Designing a minibinder against a DUF2849 domain-containing protein

The target is a DUF2849 domain-containing protein from Alphaproteobacteria.

Target sequence: MANQVVTANRLDDGLAVFYASDGQWYNDISKAEIVENGDESEKLLERASDDANQLIVVGPYLIDVEQEGTQPVPVRYREMIRTKGPSVRPDLGYQAK

Starting binder sequence: SPKDDGVSDEELIAELIEKIKKMIKAAPKHAEKVIKKNGGPSPALLKQIKKNFIRAIKNIIYYYILLEKQ

Every structure here, and every gain, loss or lack of change in binding, is computed rather than measured.

1. The first candidate makes the replacements P2L/L66H in the starting binder, our initial reference. Binder P2, in helix 1, grazes target Y77, and L66, in helix 3, grazes target I81. Predicted binding is weaker. L2 brushes target V75 and H66 stays at the edge of I81, while binder Y63 loses its hydrogen bond to the target R78 backbone. A polar histidine may suit I81 poorly, but the contacts give no clear cause.

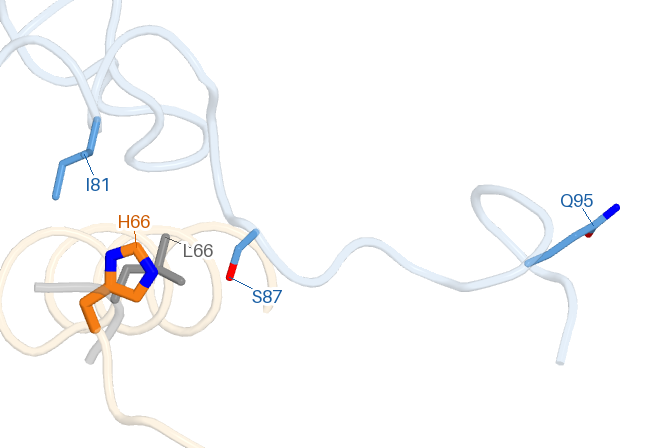
L66H near target I81, S87 and Q95, with the old side chain gray, the new one orange and target residues blue. Only one of the repeated predictions is pictured each time, with dashes for its possible hydrogen bonds; the discussion ignores those that don't recur across predictions.

2. Next comes K19V/Y64R. K19, in helix 2, hydrogen-bonds to target N9 but lies near the like charge of target R82; Y64 just reaches target R78. Computed binding is essentially unchanged, and the reference stays. V19 only skims target N9 and V58, and R64 finds no lasting partner. Losing the hydrogen bond may be offset by relief of the repulsion.

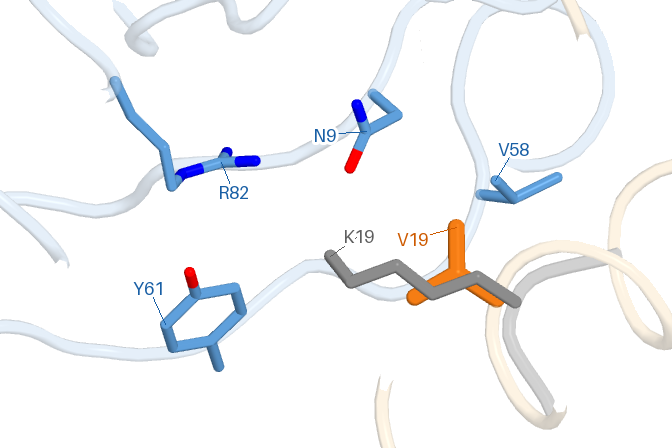
K19V with target N9, V58, Y61 and R82.

3. K19R/L67K changes that same lysine along with L67, which rests against target R78 and I81 from helix 3. Computed binding goes down. R19 hydrogen-bonds to the target G59 backbone and lies against target Y61, but K67 makes no stable contact. Trading a hydrophobic contact for a positive charge near R78 is a plausible cost, though R19 may share the blame.

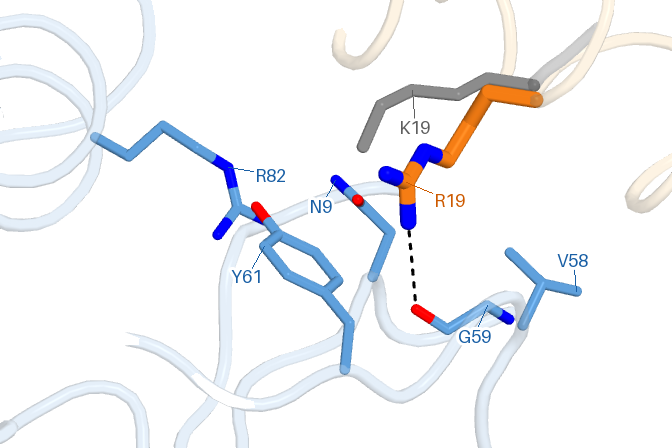
K19R among target N9, V58, G59, Y61 and R82.

4. In K33Y/L67I, the old K33 in helix 2 brushes target L55 and I56, while L67 sits on target R78 and I81. Predicted binding is stronger, and this candidate becomes the reference. Y33 packs against L55, and I67 keeps R78. Binder H30 gains a hydrogen bond to the L55 backbone, and binder Y63 moves its hydrogen bond from the backbone of R78 to that of target A16. An aromatic ring probably suits the nonpolar L55 better than lysine does, although neither replacement is tested alone.

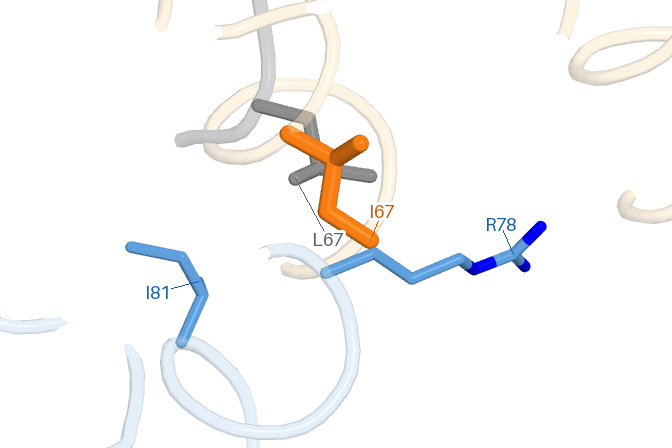
L67I beside target R78 and I81.

5. P2N/E15R replaces the proline that grazes target Y77 and a helix 2 glutamate that forms a salt bridge with target R78. The result is weaker predicted binding. N2 has no steady contact, and R15 brings its positive charge close to R78. Turning an attraction into a repulsion is the likeliest explanation.

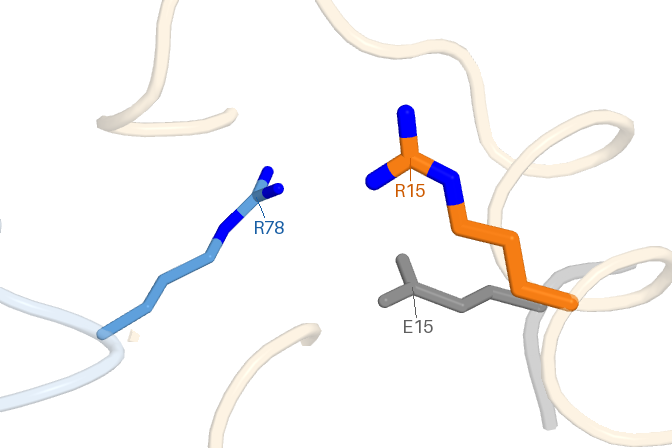
E15R next to target R78.

6. M23I/H30V alters two helix 2 residues. M23 lies against target L11 and V58; H30 also touches L11, and hydrogen-bonds to target D12 and the target L55 backbone. Computed binding falls. I23 keeps both hydrophobic partners, whereas V30 merely leans on L55, and binder A26 loses contact with L11. A valine side chain cannot make the histidine's hydrogen bonds, which may account for the loss.

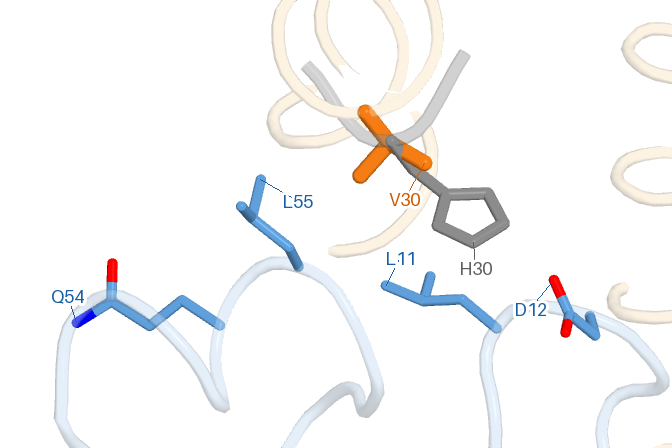
H30V with target L11, D12, Q54 and L55.

7. H30F/N59M pairs a replacement of that histidine with one in helix 3, where N59 hydrogen-bonds to the target D13 backbone and contacts target G14 and L15. Predicted binding is weaker than for the reference. F30 packs against target L11 and D12, and M59 keeps G14 and L15 while reaching target P86 and L92. Both positions lose their hydrogen bonds, and the added packing apparently does not repay them.

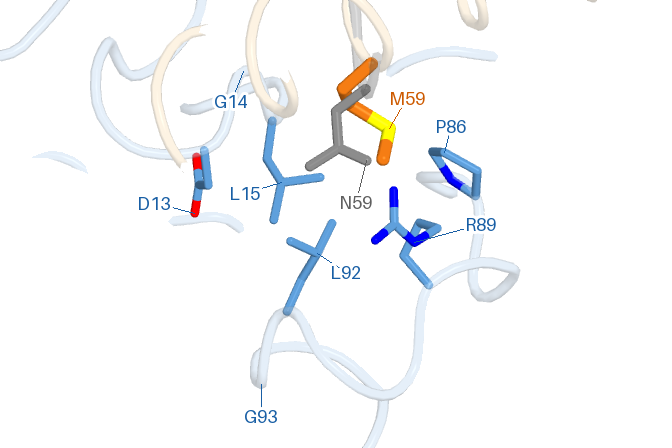
N59M amid target D13, G14, L15, P86 and L92.

8. The single replacement E15M removes the glutamate paired with target R78. Computed binding holds about level, so E15 stays. M15 lies along R78, and binder D5 takes up a salt bridge with that arginine. These contacts probably compensate, suggesting that position 15 tolerates a neutral side chain more readily than a positive one.

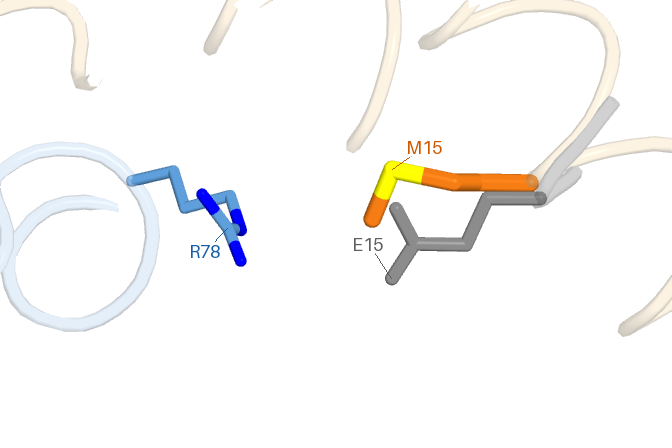
E15M alongside target R78.

9. Q70M changes the binder's last residue, which both touches and hydrogen-bonds to target Y77. There is no clear change in predicted binding, and the reference is kept. M70 contacts target Y77 and I81 without the hydrogen bond. Either packing substitutes for that bond, or this chain end contributes little.

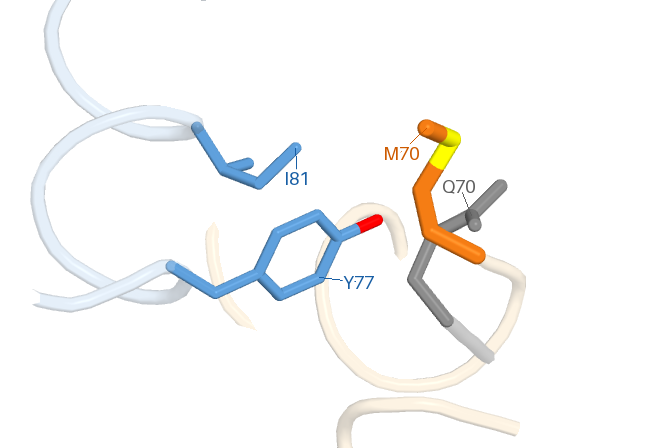
Q70M near target Y77 and I81.

10. H30V/R55E replaces two partners of target D12: H30, with its hydrogen bonds to D12 and target L55, and R55 in helix 3, which hydrogen-bonds to the D12 backbone. Computed binding drops sharply. V30 again only packs against L55, and E55 scarcely reaches target D13. The drop exceeds that of candidate 6, which also carries V30, so a carboxylate near the acidic D12 and D13 probably adds its own penalty.

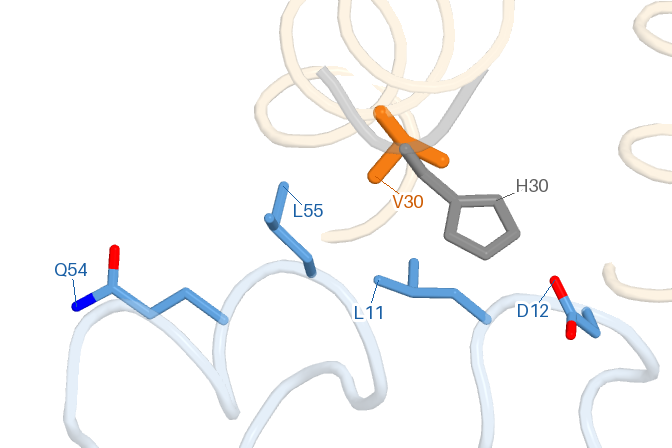
H30V and nearby target L11, D12, Q54 and L55.

11. In K22T/A56E, the original K22 in helix 2 rests on target V58, and A56 in helix 3 sits against target D13. Predicted binding is far weaker. The binder cannot be placed reliably on the target, so there are no new contacts to interpret. A glutamate might both crowd and repel D13, but an effect of T22 cannot be excluded.

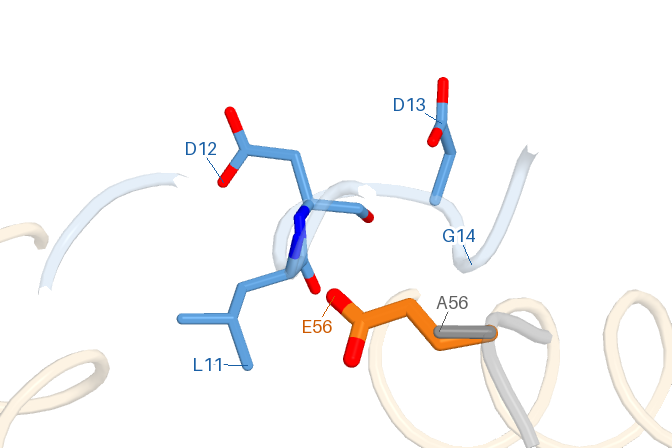
A56E with target L11, D12, D13 and G14.

12. D5Q/I67D replaces D5, salt-bridged to target R76 from helix 1, and I67, which contacts target R78. Computed binding stays about the same, and neither replacement is kept. Q5 has no regular partner and D67 only grazes R78 and target I81, while binder L12 and Y64 settle against R78. Those neighbors may cover the loss, and an acid should be easier to accommodate near this arginine than the lysine of candidate 3.

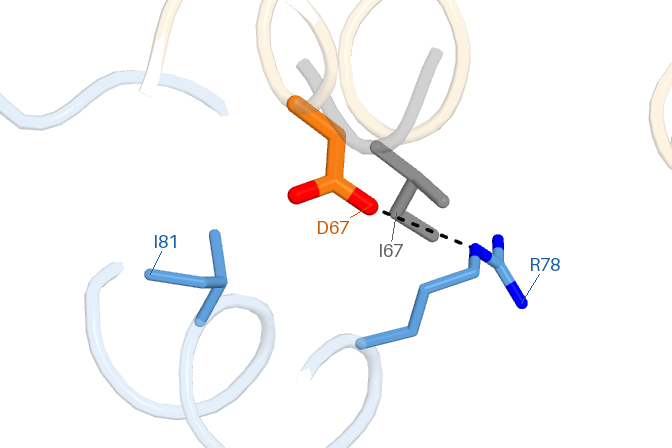
I67D beside target R78 and I81.

13. A26E/I67V changes a helix 2 alanine lying against target L11, together with the isoleucine on target R78. Predicted binding weakens. V67 retains R78, whereas E26 makes only glancing contacts with target L11, Q54, V57 and V58. Since position 67 appears to accept even aspartate, suspicion falls on the long, charged side chain in a mostly hydrophobic spot.

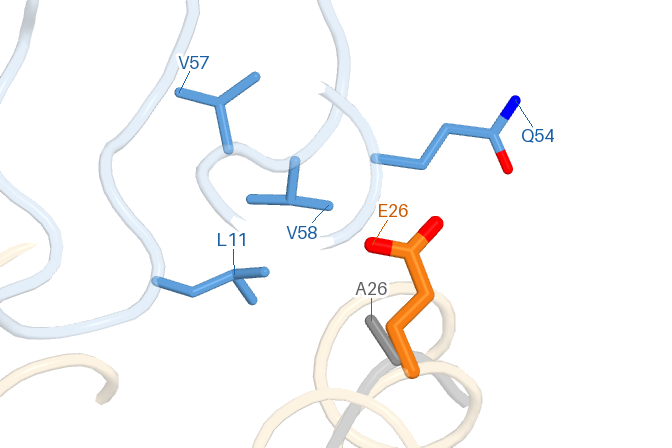
A26E among target L11, Q54, V57 and V58.

14. I60V shortens a helix 3 side chain that packs against target N9 and G14. Computed binding goes up, making this the reference. V60 keeps both partners; elsewhere, binder D4 reaches target R78 and binder N59 gains a hydrogen bond to the target G93 backbone. The gain belongs to this one replacement, but its own contacts do not explain it. Perhaps the smaller side chain lets the helix seat more comfortably.

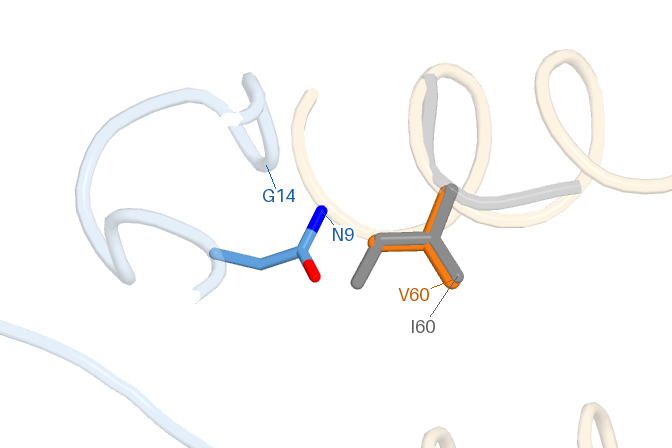
I60V with target N9 and G14.

15. Y62R/E68M makes two replacements in helix 3. Y62 lies against target P86, R89 and L92, while E68 has no consistent target contact. Predicted binding is stronger, and the candidate takes over as the reference. R62 keeps only P86, and M68 remains off the interface. Binder N59 now touches P86 too, but both contacts gained in candidate 14 disappear. The contacts do not account for the improvement, and neither replacement can be credited separately.

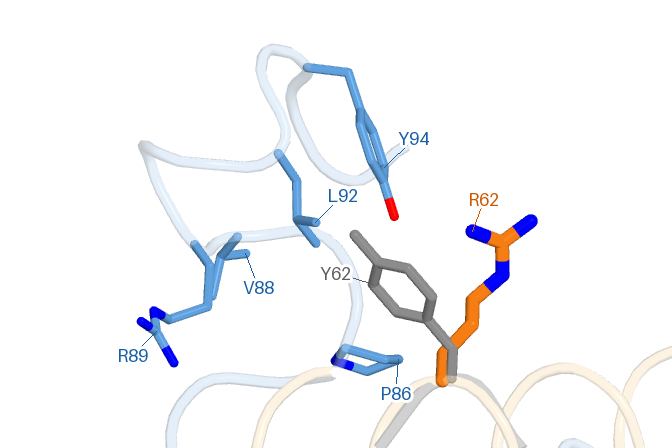
Y62R near target P86, V88, R89, L92 and Y94.

16. R55K/R62L exchanges two binder arginines: R55, now only brushing target D12 and D13, and R62, resting on target P86. Computed binding hardly moves, so the reference stands. K55 packs against D13, and L62 holds on to P86. Lysine preserves a positive charge near the acidic loop, and position 62 seems not to need arginine specifically.

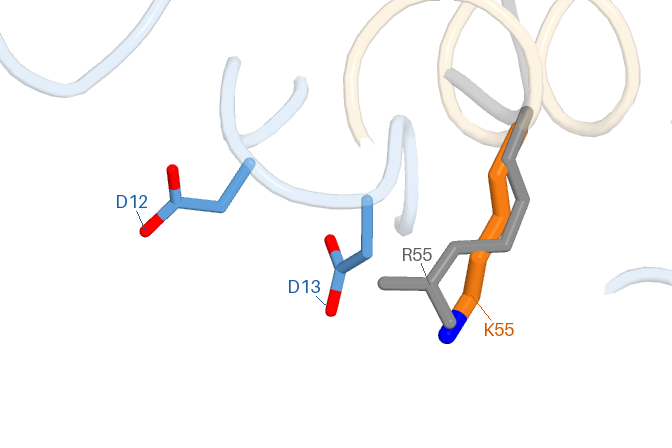
R55K next to target D12 and D13.

17. V7E/L66E replaces V7, a loop residue skimming target R76 and R78, and L66, which packs against target I81 and P86. Predicted binding is about equal, and the candidate is set aside. E7 forms salt bridges with both arginines, while E66 only just meets target I81 and S87. An electrostatic gain may cancel a packing loss, though both effects could simply be small.

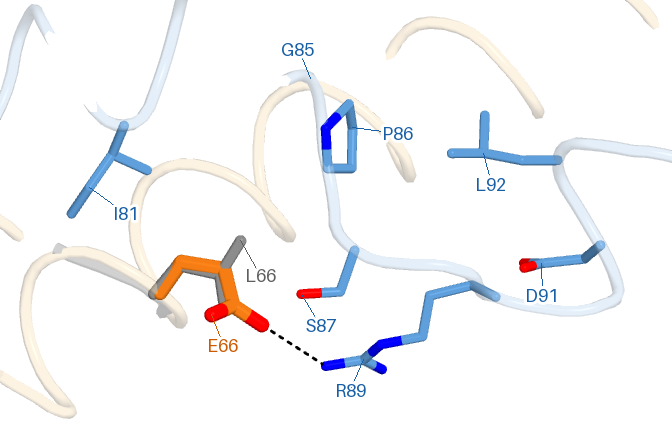
L66E amid target I81, G85, P86 and S87.

The best design is candidate 15, which carries K33Y/I60V/Y62R/L67I/E68M relative to the start. Its predicted binding is much stronger than that of the starting binder, and its interface is modelled with confidence.

Final binder sequence: SPKDDGVSDEELIAELIEKIKKMIKAAPKHAEYVIKKNGGPSPALLKQIKKNFIRAIKNVIRYYILIMKQ

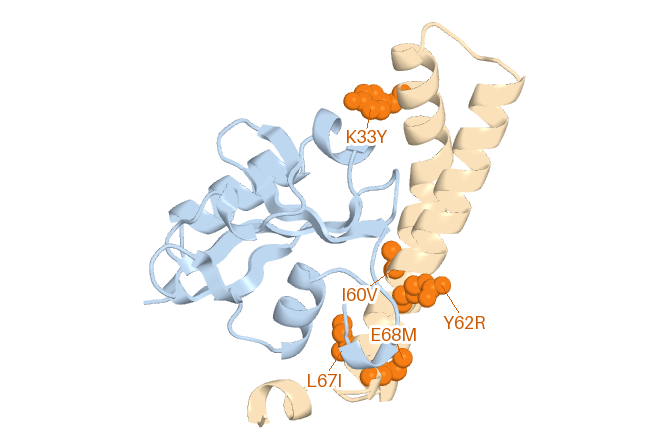
The whole final complex, with the target pale blue, the binder pale orange and side chains that differ from the start as orange spheres.

The predictions favor a binder that engages this target through helices 2 and 3. On helix 2, M23, a small A26 and an aromatic Y33 cover the hydrophobic target residues L11, L55, I56 and V58. Binder H30 adds hydrogen bonds to target D12 and the L55 backbone, and every candidate lacking it has weaker predicted binding, though always alongside a second replacement. Binder position 15 meets target R78 about equally well with glutamate or methionine.

On helix 3, the favored residues against the target's D13 and G14 are a small A56, a hydrogen-bonding N59, and valine rather than isoleucine at 60. Binder Y63, never varied, packs broadly and hydrogen-bonds to the target A16 backbone. Binder R62, L66 and I67 cover target P86, I81 and R78, with some latitude at 62 and 67. The predictions, mostly from paired replacements, argue against positive charge at binder positions 15 and 67, acids at 26, 55 and 56, and trading the hydrogen bonds at 30 and 59 for hydrophobic packing.